How can a small protein cover greasy side chains, satisfy exposed backbone and accommodate nearby acidic groups all at once? That is the problem posed by this site on a bacterial PIN domain-containing protein. Everything said here about binding comes from computed structures, and none of it from laboratory measurement.

The target sequence: MGTVVSTEAVLTEATHLLAGVAGGRASCVEFFLAGGAVLVPSSTASLRRARALLEKYADLPMDFADATLVALAEELDTTQVFTTDRTDFSVYRLADRRPFQILPEEL

The starting design, an 84-residue minibinder: MSEREKFFEASKDLIRAIFELKKQNPENAEKLAKFGLNIIVVGKDEDSLLVLYAFYSPFLAAGEDLSEEEVEEIIEKVREAILN

Predicted starting complex, target first:
Amino acid sequence: MGTVVSTEAVLTEATHLLAGVAGGRASCVEFFLAGGAVLVPSSTASLRRARALLEKYADLPMDFADATLVALAEELDTTQVFTTDRTDFSVYRLADRRPFQILPEEL
Amino acid sequence: MSEREKFFEASKDLIRAIFELKKQNPENAEKLAKFGLNIIVVGKDEDSLLVLYAFYSPFLAAGEDLSEEEVEEIIEKVREAILN
């Protein structure tokens, strides 16, 4: 079974952006609970990697949520990322080497 | 209520919340569409595709100048995709 995964940092960012909408934060949390994505908690190791990624990409607008996603992708050994930010994710590398396969695909 | 029905109801509520966000704060809706729902896809099975479709539909609502009628059409398409 395939899995869609994310991090609590992404959820935090999403709920922050929805804070002004009545019920928006709760709806966002419920979407994740109802199966929108599996949340993978951070560890000391993933946080050390996220810090290194923020330092490596200091010249780009990489935020903490993006750093946690790149670290998670490395942990799971997958290049598949869903994002509309093709510019930044086209520069990031999995394990400093492999380019990301950005979804949805351009045909 | 089944798991798929619960997922559809949650997706519908989120789509409507994002549509309301766009009315109140278009800048935050744009940020949400670009940055706030980035996710990692481990596989391409049917369940993963349903999640991606549910995630993609709010981007349409946030990134498009949609009428309330068009948002309801998006919600109906999401319903068909999730519930068959």
């Amino acid at each position: 079974m395939g899995t869609v995964v994310s991090t609590e940092a992404v959820l935090t960012e999403a709920t922050h952006l929805l804070a002004g909408v009545a019920g928006g934060r709760a709806s966002c949390v419920e979407f994740f609970l109802a199966g929108g994505a599996v949340l993978v908690p951070s560890s000391t190791a993933s946080l050390r990697r996220a810090r290194a990624l923020l330092e490596k990409y200091a010249d780009l607008p990489m935020d903490f949520a993006d750093a946690t996603l790149v670290a998670l992708a490395e942990e799971l050994d997958t290049t598949q990322v869903f994002t509309t930010d093709r510019t930044d994710f086209s520069v990031y590398r999995l394990a400093d080497r492999r380019p990301f396969q950005i979804l949805p695909e351009e045909l | 209520m089944s798991e798929r029905e619960k997922f559809f109801e949650a997706s519908k509520d989120l789509i409507r919340a994002i549509f309301e966000l766009k009315k109140q704060n278009p800048e935050n809706a744009e940020k949400l569409a670009k940055f706030g729902l980035n996710i990692i896809v481990v596989g391409k099975d049917e369940d993963s595709l349903l999640v991606l479709y549910a995630f993609y539909s709010p981007f349409l609502a946030a990134g498009e100048d949609l009428s309330e009628e068009e948002v309801e059409e998006i919600i109906e398409k999401v319903r068909e995709a999730i519930l068959n």

Mutations are always in the binder. Each trial is made from, and compared with, the best design so far, called the parent sequence.

## Trial 1: Positions 20, 35 and 37

Q: What happens on mutating glutamate 20 to leucine, phenylalanine 35 to tyrosine and leucine 37 to phenylalanine?

A: The modelled interface improves, and this becomes the parent sequence. Leu20 meets target Val21 as glutamate did, plausibly a better hydrophobic match. Tyr35 and Phe37 only graze the target, and no mutation can be credited alone.

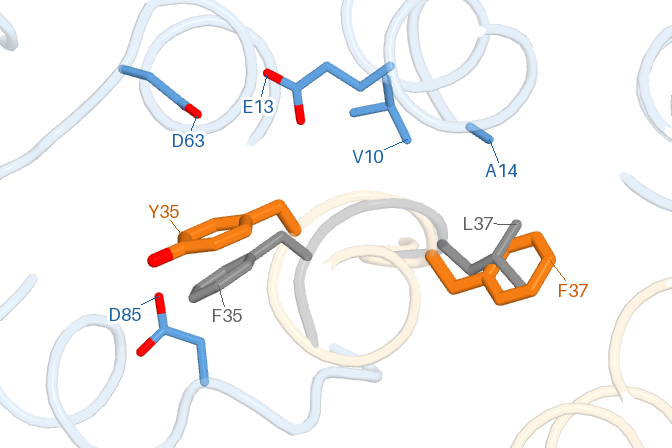
Phenylalanine 35 to tyrosine and leucine 37 to phenylalanine (old gray, new orange), with target Glu13, Ala14 and Asp63 (blue). Here and below, any dashes link polar atoms that lie close in one sampled model; the description keeps to bonds found in a majority of the models.

## Trial 2: Positions 14 and 45

Q: What about leucine 14 to proline with aspartate 45 to valine?

A: Predicted binding is far poorer, so both are dropped. Leu14 lay against target Ser27, Cys28 and Phe31, while Asp45 made little contact. The variant cannot be placed reliably; proline probably disrupts the first helix and its packing.

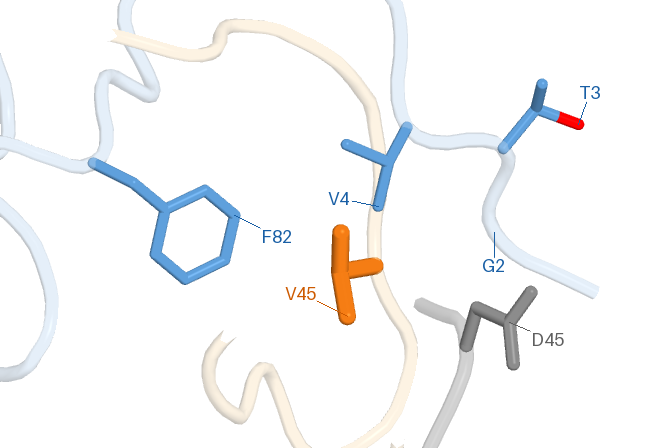
Aspartate 45 to valine, with target Gly2 and Thr3.

## Trial 3: Positions 10, 33 and 34

Q: How do alanine 10 to valine, alanine 33 to lysine and lysine 34 to isoleucine fare?

A: The modelled interface deteriorates sharply, and the parent sequence stays. Val10 reaches beyond target Glu30 to Phe31 and Ala34, Lys33 keeps a backbone hydrogen bond, and Ile34 largely leaves target Asp85. Crowding is possible, but these contacts hardly explain such a loss.

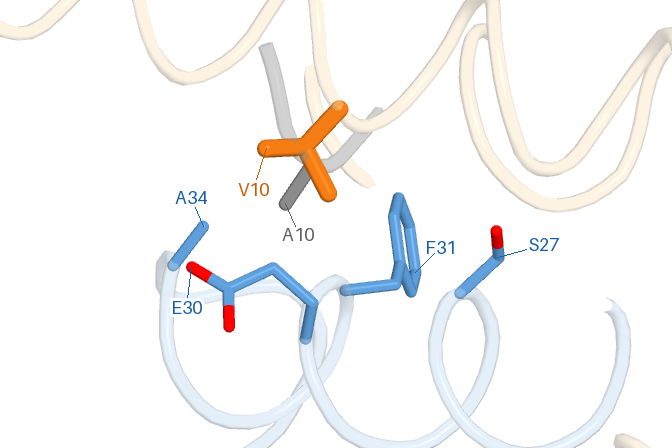
Alanine 10 to valine, with target Glu30, Phe31 and Ala34.

## Trial 4: Positions 7 and 37

Q: What follows from phenylalanine 7 to leucine and phenylalanine 37 to leucine?

A: We get a better predicted binder and keep both. Leu7 rests on target Phe31 and Ala34 instead of Gly36, perhaps a snugger hydrophobic fit, while position 37 remains peripheral. Binder Lys34 also gains salt bridges to target Asp85 and Asp88.

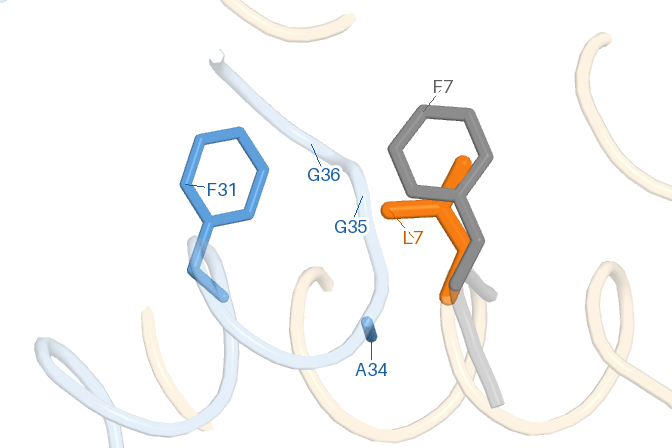
Phenylalanine 7 to leucine, with target Phe31, Ala34 and Gly36.

## Trial 5: Positions 10 and 31

Q: Where do alanine 10 to glutamate and lysine 31 to leucine lead?

A: To a far poorer predicted binder, which is discarded. Leu31 preserves contact with target Leu17, but Glu10 puts a negative charge beside target Glu30, suggesting repulsion. The binder's Lys34 salt bridges also disappear.

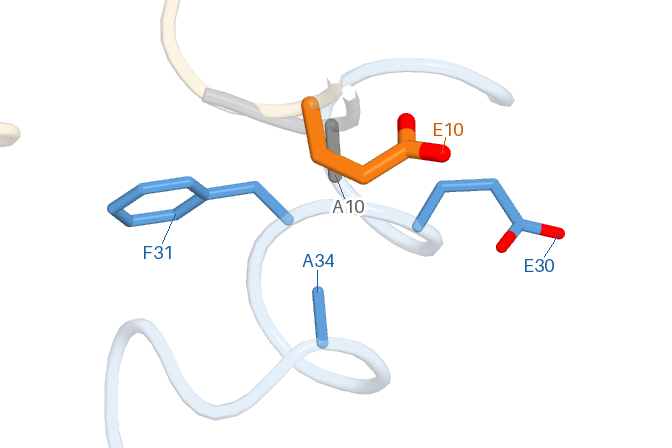
Alanine 10 to glutamate, with target Glu30 and Ala34.

## Trial 6: Positions 34 and 37

Q: What comes of lysine 34 to leucine plus leucine 37 to phenylalanine?

A: The modelled interface deteriorates, and neither is kept. Leu34 touches target Asp85 but cannot form salt bridges, and Phe37 merely brushes target Phe82. Lost charge pairing may contribute, though it is not tested alone.

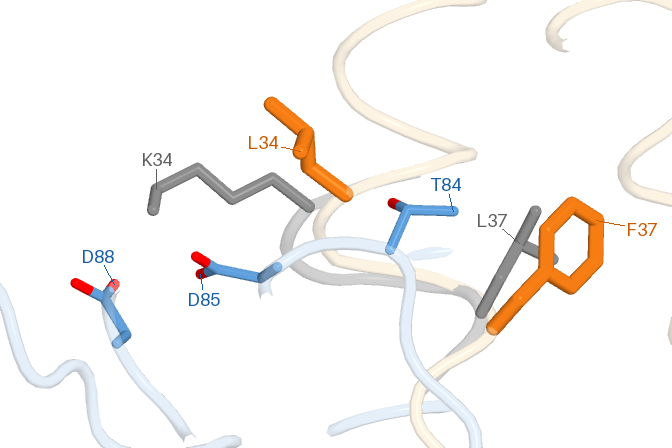
Lysine 34 to leucine and leucine 37 to phenylalanine, with target Asp85 and Asp88.

## Trial 7: Positions 13 and 51

Q: And aspartate 13 to leucine with valine 51 to threonine?

A: This is a much poorer predicted binder, so the parent sequence stands. Position 13 skims target Ser27 either way, whereas Thr51, in the third helix, loses valine's contact with target Phe31. A hydroxyl probably suits this greasy patch less than a methyl.

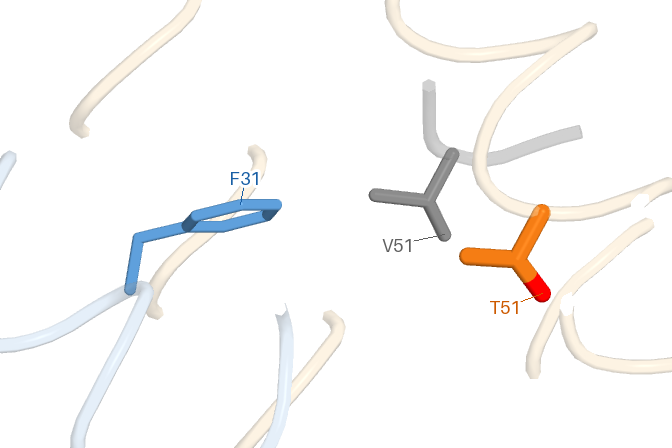
Valine 51 to threonine, with target Phe31.

## Trial 8: Positions 7 and 20

Q: What would you expect from leucine 7 to glutamate and leucine 20 to isoleucine?

A: Predicted binding is essentially unchanged, and the parent sequence remains. Ile20 still covers target Val21, while Glu7 gives up close contact with target Phe31 and Ala34. Position 7 thus appears tolerant.

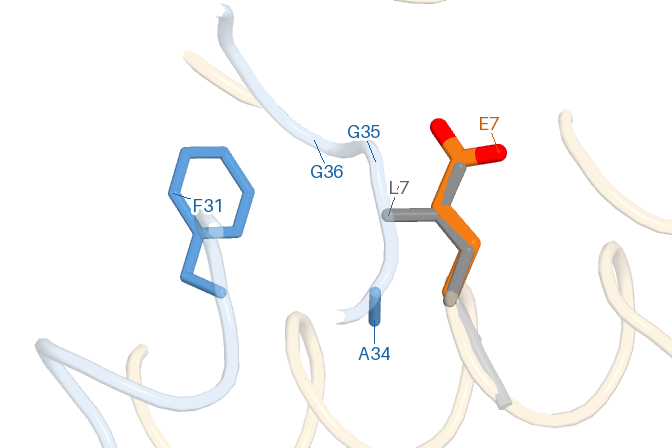
Leucine 7 to glutamate, with target Phe31 and Ala34.

## Trial 9: Positions 21 and 34

Q: How does the design respond to leucine 21 to phenylalanine and lysine 34 to glutamate?

A: Its modelled interface deteriorates greatly, and both are dropped. Phe21 still meets target Leu18 and Val21, but the binder's second helix loses contacts with target Ala14 and Leu17, perhaps displaced by the ring. Glu34 also forfeits the salt bridges, so the causes are entangled.

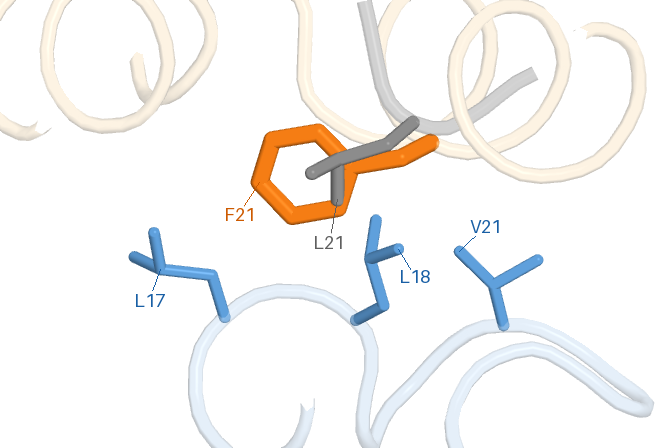
Leucine 21 to phenylalanine, with target Leu17, Leu18 and Val21.

## Trial 10: Positions 28 and 32

Q: What do asparagine 28 to aspartate and leucine 32 to isoleucine do?

A: They make a far poorer predicted binder and are set aside. Asp28 leaves target Leu17, and Ile32 loses target Ala14 while retaining Leu17 and Leu18. Added charge and branching near the backbone may each fit this hydrophobic surface badly.

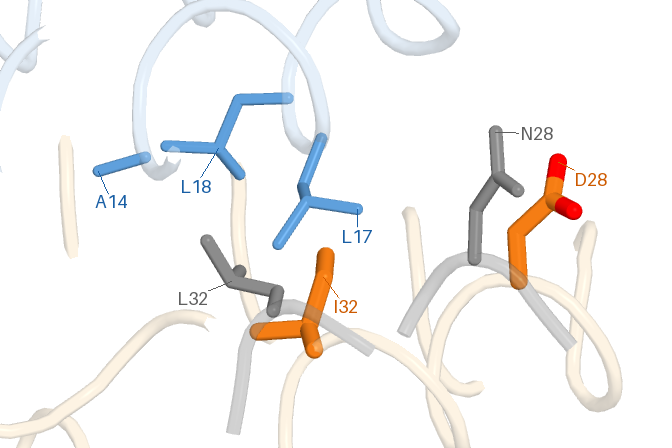
Asparagine 28 to aspartate and leucine 32 to isoleucine, with target Ala14, Leu17 and Leu18.

## Trial 11: Positions 14 and 56

Q: What about leucine 14 to phenylalanine and tyrosine 56 to glutamate?

A: The modelled interface deteriorates, leaving the parent sequence in place. Phe14 retains target Cys28 and Phe31 but loses Ser27. Glu56 still touches target Phe82, without tyrosine's hydrogen bond to that backbone or its reach to Thr83 and Thr84. Either loss could matter.

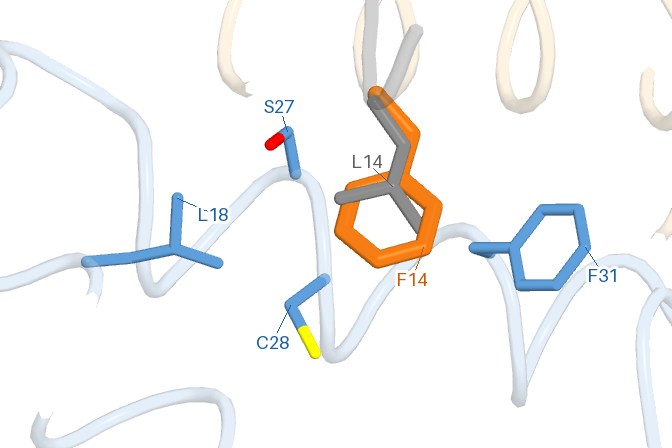
Leucine 14 to phenylalanine, with target Ser27, Cys28 and Phe31.

## Trial 12: Positions 32, 53 and 60

Q: How do leucine 32 to methionine, tyrosine 53 to proline and leucine 60 to phenylalanine fare?

A: The result is a poorer predicted binder, and none is retained. Met32 keeps leucine's partners, and position 60 has no consistent target contact either way. Pro53 loosens contact with target Phe82 and may distort the third helix.

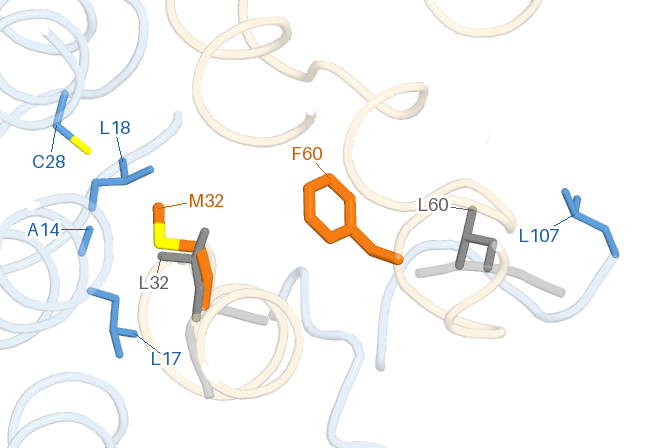
Leucine 32 to methionine and leucine 60 to phenylalanine, with target Ala14, Leu17, Leu18 and Leu107.

## Trial 13: Positions 31 and 39

Q: What follows from lysine 31 to tyrosine and isoleucine 39 to arginine?

A: Predicted binding is poorer, so both are discarded. Tyr31 stays on target Leu17. Arg39 preserves the strand's backbone pairing with target Phe82 but loses contact with Val5 and Ser6, and its charge is probably unwelcome among nonpolar neighbours.

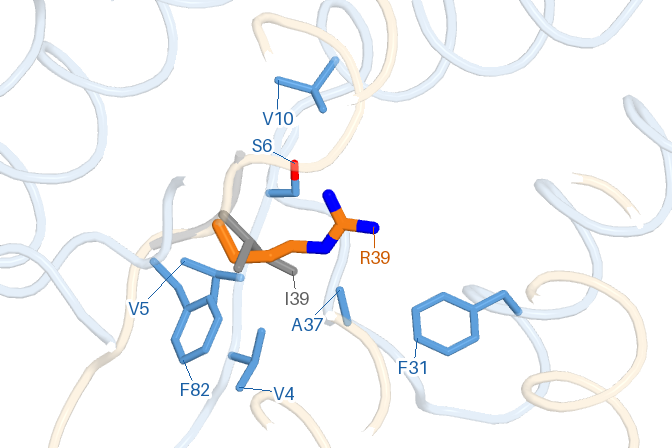
Isoleucine 39 to arginine, with target Val4, Val5, Ser6 and Phe82.

## Trial 14: Positions 34 and 35

Q: What happens with lysine 34 to glutamate and tyrosine 35 to arginine?

A: The modelled interface holds about level, and the parent sequence stays. The salt bridges to target Asp85 and Asp88 vanish, while Arg35 keeps target Glu13 but loses Asp63. Either those bridges matter little, or arginine compensates near the acidic surface.

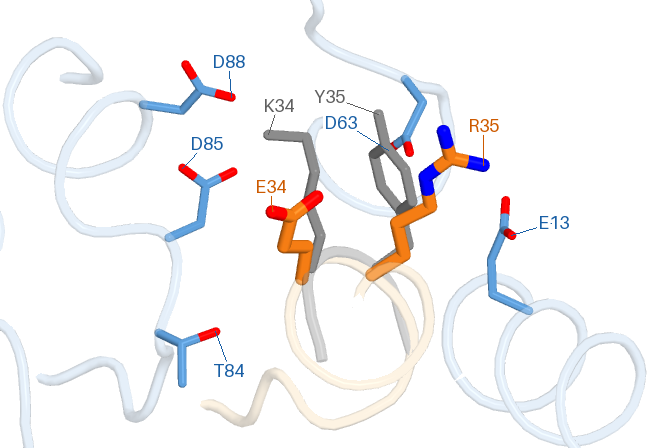
Lysine 34 to glutamate and tyrosine 35 to arginine, with target Glu13, Asp63, Asp85 and Asp88.

## Trial 15: Positions 48 and 58

Q: Where do serine 48 to alanine and proline 58 to methionine lead?

A: The modelled interface improves, and both enter the parent sequence. Position 48 still only brushes target Thr3 and Val4, but Met58 reaches target Phe31, which proline did not. Extra hydrophobic contact and a more regular third helix may both help.

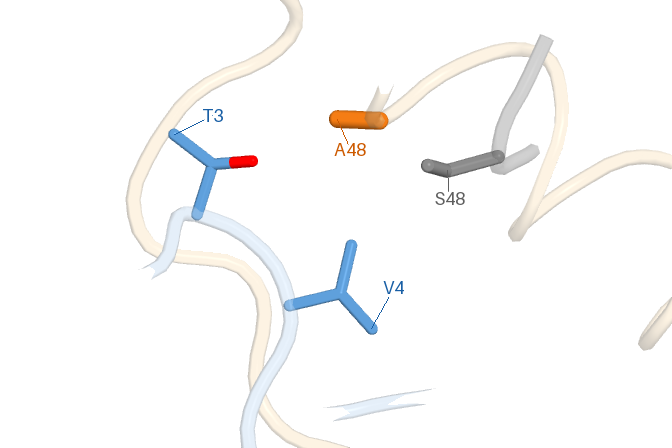
Serine 48 to alanine, with target Thr3 and Val4.

## Trial 16: Positions 39, 43 and 58

Q: What comes of isoleucine 39 to proline, glycine 43 to glutamate and methionine 58 to glycine?

A: A far poorer predicted binder results, and it is discarded. Glu43 loses glycine's backbone hydrogen bond to target Thr3, and Gly58 no longer reaches target Phe31. Pro39 keeps its contacts with target Val4 and Phe82 but may strain the strand.

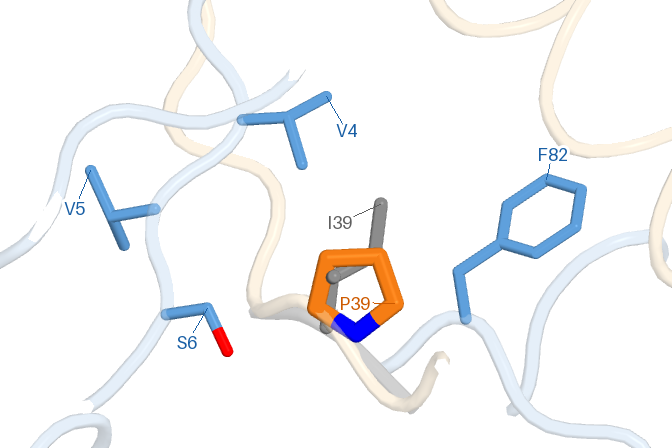
Isoleucine 39 to proline, with target Val4 and Phe82.

## What this target wants

The best design comes from trial 15 and is a far better predicted binder than the start, with a confidently modelled interface. It carries Leu7, Leu20, Tyr35, Ala48 and Met58, with position 37 back at leucine.

Its sequence: MSEREKLFEASKDLIRAIFLLKKQNPENAEKLAKYGLNIIVVGKDEDALLVLYAFYSMFLAAGEDLSEEEVEEIIEKVREAILN

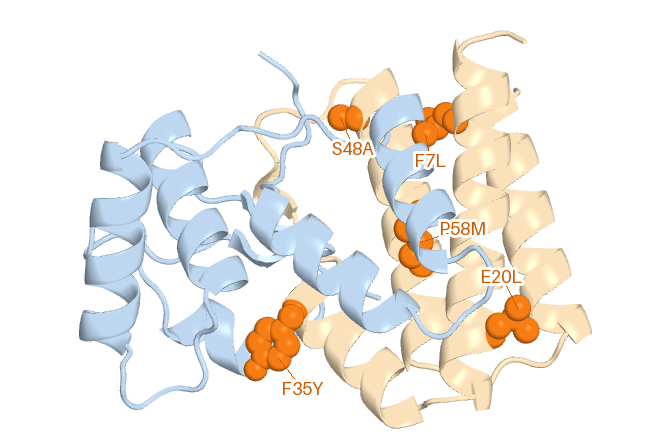
The final complex, with the target pale blue, the binder pale orange and side chains that differ from the start as orange spheres.

The predictions favor a hydrophobic binder strand and adjoining loop at positions 39 to 43, pairing with the backbone of target Thr3, Val5, Gln80 and Phe82. Around target Phe31 they favor small Ala10 and nonpolar Leu14, Val51 and Met58, with aromatic Phe55, Tyr56 and Phe59 against target Phe82. Binder Leu21, Leu32 and neutral Asn28 suit the target helix from Ala14 to Val21, as does leucine or isoleucine at binder position 20. A positive charge at binder position 34 or 35 may help near the target's acidic residues.

Because the mutations come in groups, individual preferences remain inferences. With that caution, the predictions favor avoiding proline in helices and the strand, aromatic bulk at positions 14 and 21, an acid beside target Glu30, and polar replacements at positions 39 and 51.